# Mutating an antibody against an iron-molybdenum cofactor biosynthesis domain

The surface this antibody covered ran along a strand of the target, from a charged turn at one end to a hydrophobic patch at the other, with a loop and part of a helix alongside. The target was a dinitrogenase iron-molybdenum cofactor biosynthesis domain-containing protein from Actinomycetota, and the binder was an antibody Fv. Every structure here was modelled, and every verdict on binding is a prediction drawn from those models, with nothing measured.

Target sequence: MIIATPIDPEGRSAHSWGKAQWIGVADVRDGSVADWTVHEVRWDESHDAGTHGSHHARVVRFLKEQQIEAVVVDHVGDGMARTLHTMGIPTLQSSPGYAQASVLAALRGHHL

Starting antibody: VH: EVQLQQSGADLVKPGASVKLSCTASGFTSTNRSIHWVKQRPEQGLEWIGRINLKDGDTKYDPKFQGKATITTDTSSNTAYLQLSSLTSEDTAVYYCASKAPGLPGELDYWGQGTSVTVSS VL: DIQMTQSPASLSASVGETVTITCRASGNIFNALAWYQQKQGKSPQLLVYSASKLADGVPSRFSGSGSGTQYSLKINSLQPEDFGSYYCQHFVNLPRTFGGGTKLEIK

Heavy- and light-chain residues carry the prefixes H: and L:, and residues without a prefix belong to the target. Numbering is sequential along each chain and follows no antibody scheme.

In the starting model, CDR-H1 and CDR-H2 met Arg29, Asp30 and Asp35, while CDR-H3 lay against the strand from Ser32 onward and reached Gln100. The light chain covered Ile7, Pro9, Trp22 and Val38, along with Glu10 and Tyr98. A script chose the mutations, and each candidate was built on and compared with the incumbent, the best design up to that point.

1. H:Leu103→Arg/L:Phe30→Tyr/L:Arg96→Tyr was predicted to diminish binding sharply, and the complex could not be modelled with confidence. In the starting design, H:Leu103 grazed Val33, L:Arg96 hydrogen-bonded to the Trp36 backbone, and L:Phe30 rested against Ile7, Pro9, Trp22 and Val38. Adding a hydroxyl to a ring in such nonpolar surroundings may have been costly, but the other two mutations also moved charges, so none could be singled out.

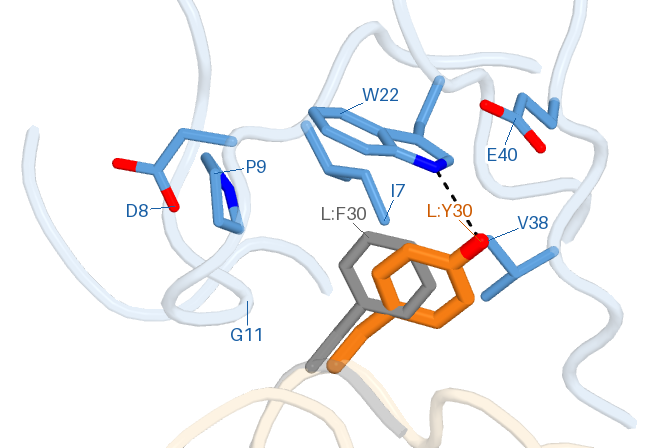
L:Phe30→Tyr near Ile7, Pro9, Trp22 and Val38, with the old side chain in gray, the new one in orange and target residues in blue. Only one of the repeated predictions is pictured each time, with dashes for its possible hydrogen bonds; the text follows the consensus of the predictions, so the two can differ.

2. H:Asp55→Tyr left predicted binding about the same. The CDR-H2 aspartate had formed a salt bridge with Arg29, whereas the tyrosine lay against that arginine and hydrogen-bonded to Asp30. An aromatic ring is a good partner for arginine, and the new contacts plausibly made up for the lost charge pair. The incumbent stayed.

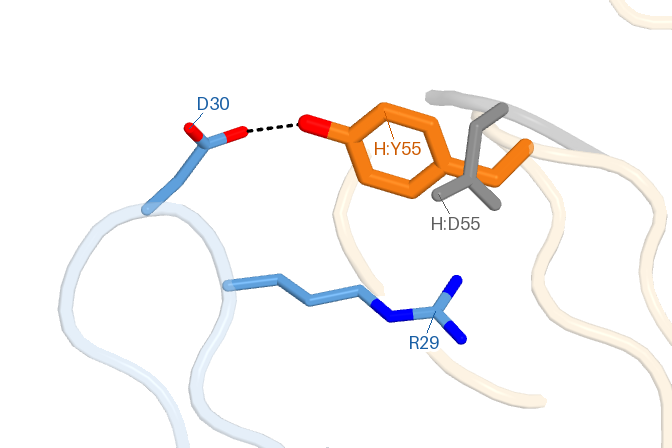
H:Asp55→Tyr with Arg29 and Asp30.

3. For H:Lys54→His, the predicted effect was negative. The lysine, also in CDR-H2, had leaned on Asp30 and formed a salt bridge with it, but histidine only brushed Arg29. Being shorter and mostly uncharged, it probably gave up that interaction without supplying a replacement.

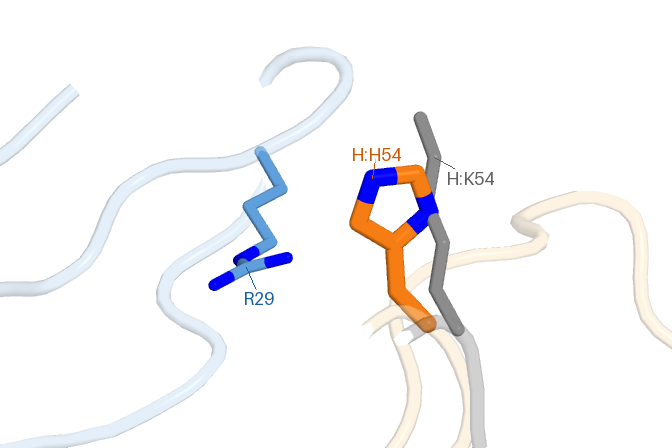
H:Lys54→His with Arg29, the old binder laid onto the new pose.

4. L:Lys53→Tyr was predicted to diminish binding. This CDR-L2 position sat against Tyr98 both before and after the mutation, so the contacts did not explain the decline. Offering the target's aromatic ring a second ring brought no advantage here.

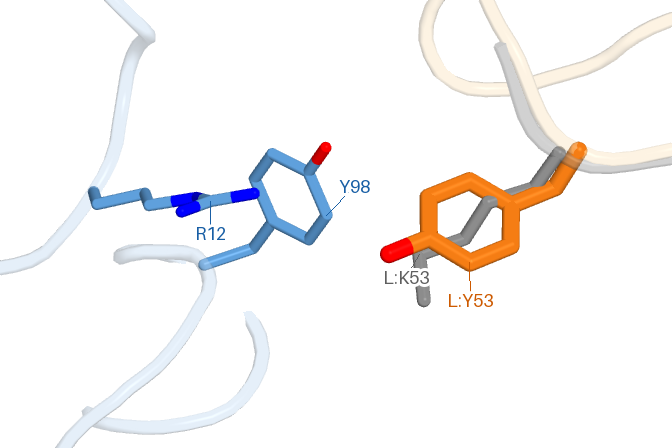
L:Lys53→Tyr with Arg12 and Tyr98.

5. With H:Asp55→Asn, the predicted effect was strongly negative, and no reliable pose emerged. Asparagine keeps the shape of aspartate but lacks the charge that had paired with Arg29. Since tyrosine had been tolerated, the charge itself was not indispensable. More likely the position needed some good way to engage the arginine, and a small neutral amide offered too little.

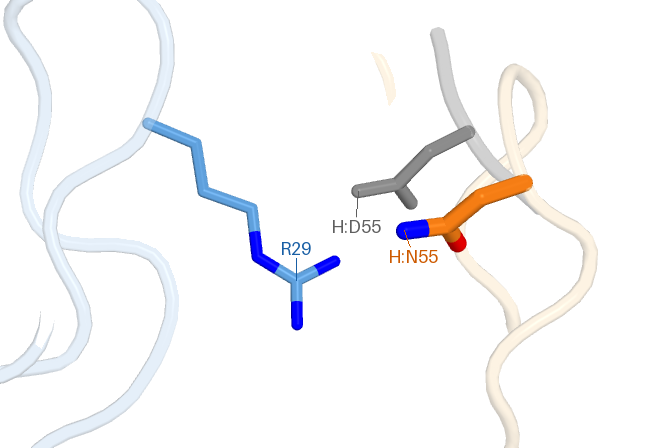
H:Asp55→Asn with Arg29.

6. L:Phe91→Ile was predicted to diminish binding greatly, leaving the antibody's placement uncertain. The CDR-L3 phenylalanine had made only glancing contact with Trp36, too little to account for such a loss. Its ring may instead have supported the neighbouring loops, a job that a smaller, branched side chain could do less well.

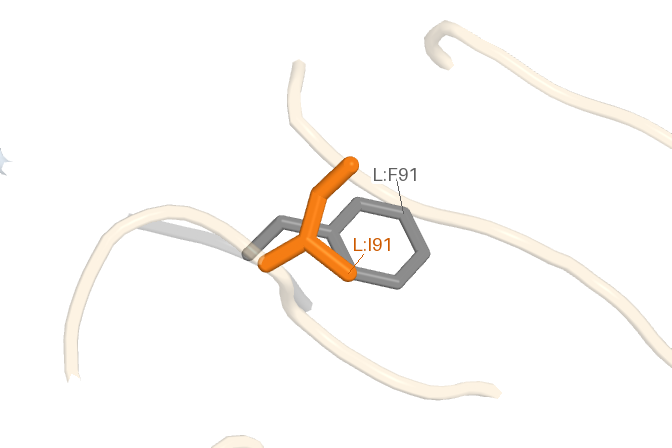
L:Phe91→Ile, with no target residue close enough to be drawn.

7. H:Pro101→Gln/L:Lys53→Ile was predicted to boost binding, and both mutations entered the incumbent. The CDR-H3 proline had used its backbone to bond with Ser32 and Val33, while glutamine hydrogen-bonded to the Asp30 backbone. L:Ile53 kept the lysine's contact with Tyr98. Elsewhere, H:Ser29 gained packing and a hydrogen bond with Asp30, and H:Asn52 bonded to Arg29. The H:Lys54 salt bridge disappeared, as did the contacts of H:Pro104 and L:Arg96 with Trp36. The antibody seemed to have resettled around the charged turn, perhaps because removing proline freed the loop, though neither mutation was tried alone.

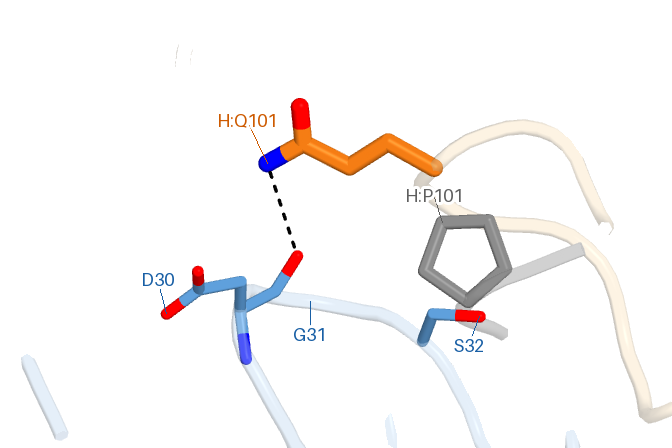
H:Pro101→Gln with Asp30, Gly31 and Ser32, the old binder laid onto the new pose.

8. The predicted effect of H:Ser33→Tyr was negative. The CDR-H1 serine had scarcely reached Ala34, and tyrosine packed against both Ala34 and Arg29. However, H:Ser29 lost its hold on Asp30, and H:Asn31 no longer lay against Arg29. The bulky ring probably pushed its own loop away from the turn, costing more than it added.

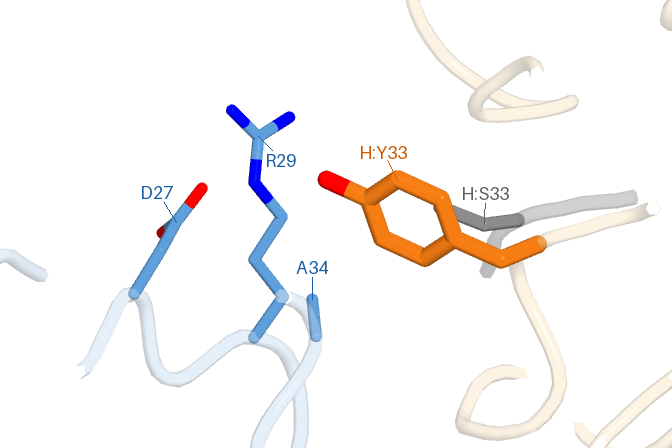
H:Ser33→Tyr with Asp27, Arg29 and Ala34.

9. H:Leu103→Gly/L:Arg96→Lys was predicted to diminish binding. The leucine's light contacts with Ser32, Val33 and Leu104 gave way to a faint one between glycine and Gln100. L:Arg96 had by now formed a salt bridge with Asp35, whereas lysine bonded to the Trp36 backbone despite carrying the same charge. H:Gln101 and H:Gly102 also lost hydrogen bonds at the turn, and H:Ser29 stopped packing against Asp30. Either mutation could have been responsible, and both were dropped.

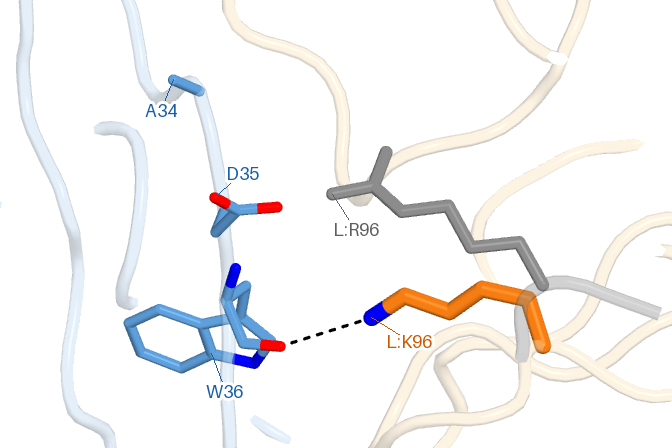
L:Arg96→Lys with Ala34, Asp35 and Trp36.

10. For H:Lys99→Tyr/L:Asn31→Arg/L:Asn93→Tyr, the predicted effect was positive, and all three were carried forward. H:Tyr99 traded the lysine's hydrogen bonds to the Val33 and Ala34 backbone for packing against Ser32 and Ala34, small residues that leave room for a ring. L:Tyr93 similarly replaced a bond to the Val38 backbone with packing on that valine. L:Arg31 kept the asparagine's contact with Glu10 and extended to Tyr98, adding packing and a hydrogen bond. H:Asn31 also gained a bond to Arg29, and the H:Gly102 backbone gained one to Ser32. Covering more surface probably helped, but the credit belonged to the trio.

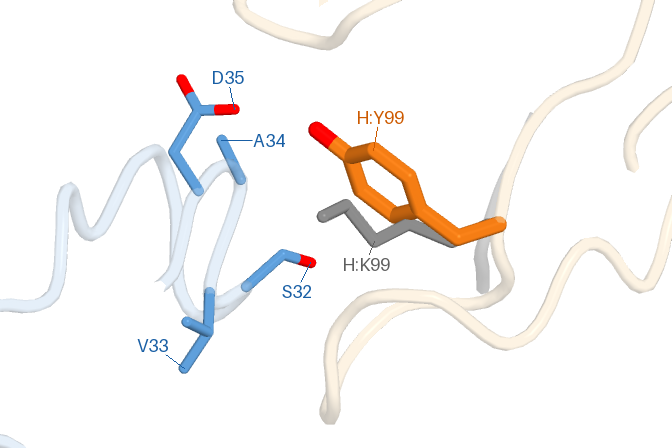
H:Lys99→Tyr with Ser32, Val33, Ala34 and Asp35.

11. H:Leu103→Phe/L:Phe30→Trp had a strongly negative predicted effect. The mutated positions kept most of their contacts: H:Phe103 sat against Gln100 as leucine had, and L:Trp30 still met Ile7, Pro9, Trp22 and Val38, though no longer Gly11. Nearby, L:Tyr93 came off Val38, and H:Gln101 lost its bond to the Asp30 backbone. One or both larger rings may have crowded the interface and displaced these neighbours.

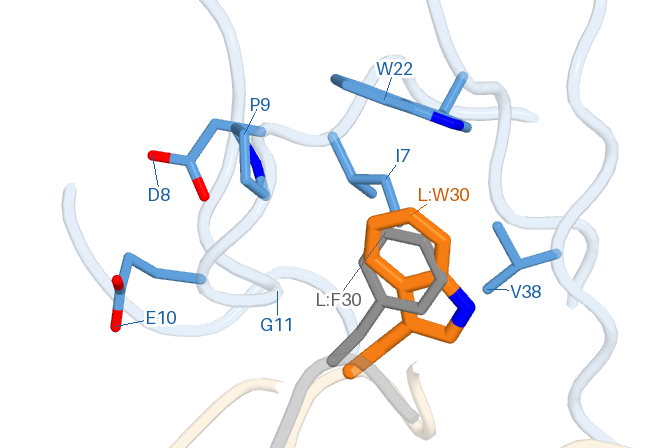
L:Phe30→Trp with Ile7, Pro9, Gly11, Trp22 and Val38.

12. L:Phe30→Ile was predicted to diminish binding severely, with no dependable pose to inspect. The CDR-L1 phenylalanine had spanned Ile7, Pro9, Gly11, Trp22 and Val38. Isoleucine is also hydrophobic, so this single mutation suggested that the patch needed the reach and flat shape of the ring as well as a nonpolar surface.

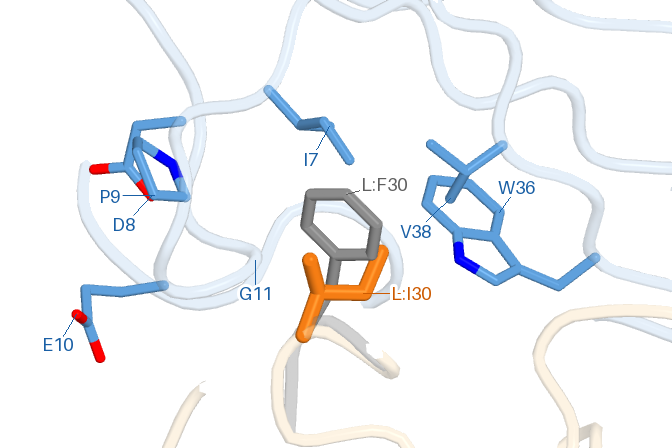
L:Phe30→Ile with Ile7, Pro9, Gly11 and Val38, the variant laid onto the earlier design's pose.

13. H:Asn52→Lys/L:Phe30→Leu/L:Leu94→His was predicted to diminish binding. L:Leu30 reached only Pro9 and Trp22, and L:His94 remained as marginal as the leucine it replaced, skimming Asp35 and Thr37. H:Lys52 gave up the asparagine's hydrogen bond and packing with Arg29 for a salt bridge with Asp27 and contact with Asp35. H:Ser33 and H:Tyr99 gained bonds to the Ala34 backbone, but H:Asp55 lost its salt bridge, H:Ser29 left Asp30, and H:Lys54 came close to the like-charged Arg29. A poorly filled patch and a disturbed turn were both plausible causes.

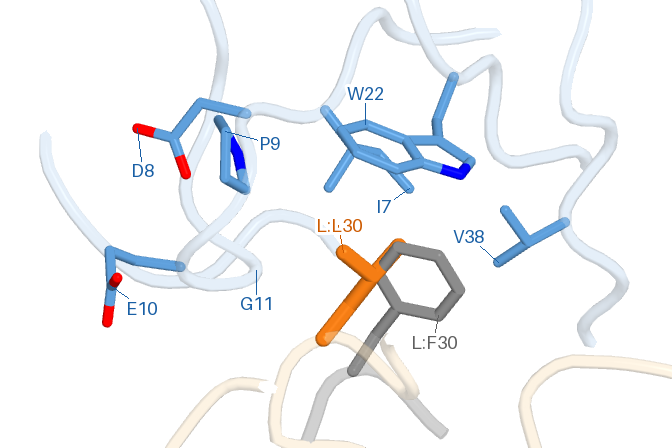
L:Phe30→Leu with Ile7, Pro9, Trp22 and Val38.

14. The predicted effect of H:Gly102→Gln/L:Phe91→Ile was negative. The glycine's backbone had hydrogen-bonded to Ser32 and Val33, but glutamine made no lasting contact, and neighbouring H:Gln101 lost its bond to Asp30. A side chain here may have kept the loop from lying close to the strand. L:Ile91 still grazed Trp36 but no longer Gln100. Because it had already been unfavorable alone in candidate 6, the loss could not be assigned to the glycine mutation.

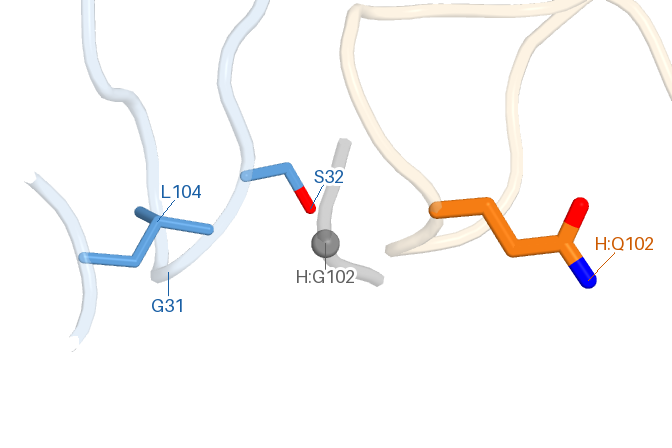
H:Gly102→Gln with Gly31, Ser32 and Leu104.

15. H:Leu103→Gly was predicted to boost binding and became the incumbent. The leucine had packed against Gln100, whereas glycine formed a backbone-to-backbone hydrogen bond with Val33, and H:Gln101 gained a bond to Ser32. Removing the side chain probably let CDR-H3 settle closer to the strand. The same mutation had been part of the unfavorable candidate 9, which cast suspicion on its partner there, L:Arg96→Lys, although the incumbent had also changed in between.

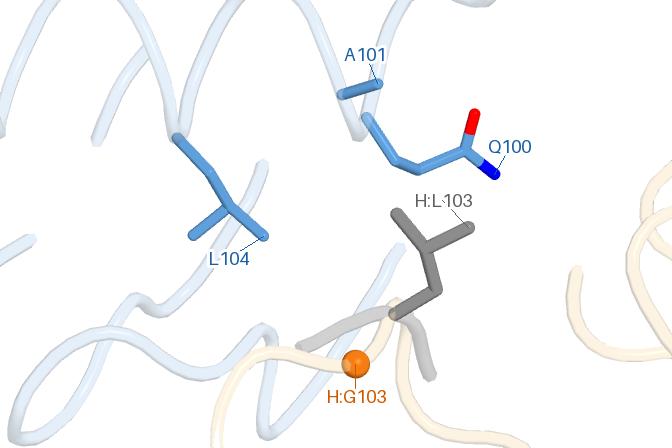
H:Leu103→Gly with Gln100, Ala101 and Leu104.

Candidate 15 was the best design overall, with a confidently modelled interface and predicted binding far better than at the start. It carried H:Lys99→Tyr/H:Pro101→Gln/H:Leu103→Gly in the heavy chain and L:Asn31→Arg/L:Lys53→Ile/L:Asn93→Tyr in the light chain.

Final antibody: VH: EVQLQQSGADLVKPGASVKLSCTASGFTSTNRSIHWVKQRPEQGLEWIGRINLKDGDTKYDPKFQGKATITTDTSSNTAYLQLSSLTSEDTAVYYCASYAQGGPGELDYWGQGTSVTVSS VL: DIQMTQSPASLSASVGETVTITCRASGNIFRALAWYQQKQGKSPQLLVYSASILADGVPSRFSGSGSGTQYSLKINSLQPEDFGSYYCQHFVYLPRTFGGGTKLEIK

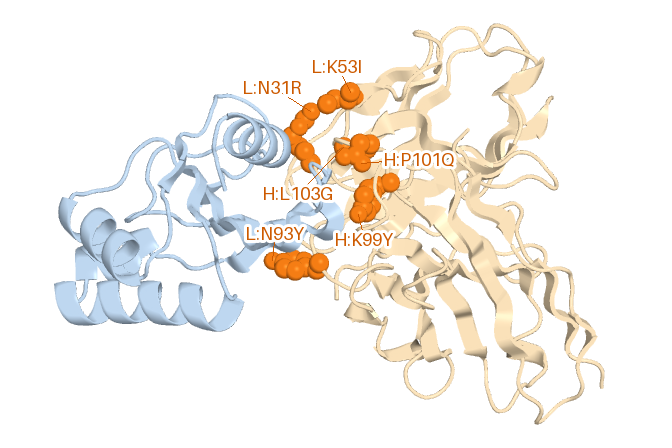
The whole final complex, with the target in pale blue, the binder in pale orange and the side chains that differ from the start as orange spheres.

On the patch formed by Ile7, Pro9, Trp22 and Val38, the predictions favored phenylalanine at L:30. Every candidate that replaced it fared worse, though only isoleucine was tried alone. They also favored keeping L:Phe91, despite its slight contact with the target.

Along the strand, they favored a slim CDR-H3 with its backbone available to Ser32 and Val33, using glycine at H:103 and probably at H:102. H:Gln101, H:Tyr99, L:Tyr93 and L:Arg31 added hydrogen bonds or packing at the strand, the turn and Tyr98, but their support came only from combined mutations.

Around Arg29, Asp30 and Asp35, the predictions favored a polar network: H:Ser29 on Asp30, H:Asn31 and H:Asn52 on Arg29, aspartate or tyrosine at H:55, and H:Arg50 and L:Arg96 paired with Asp35. They argued against asparagine at H:55, histidine at H:54, tyrosine at L:53, and extra bulk, as at H:33, that gained a local contact while breaking those around the turn.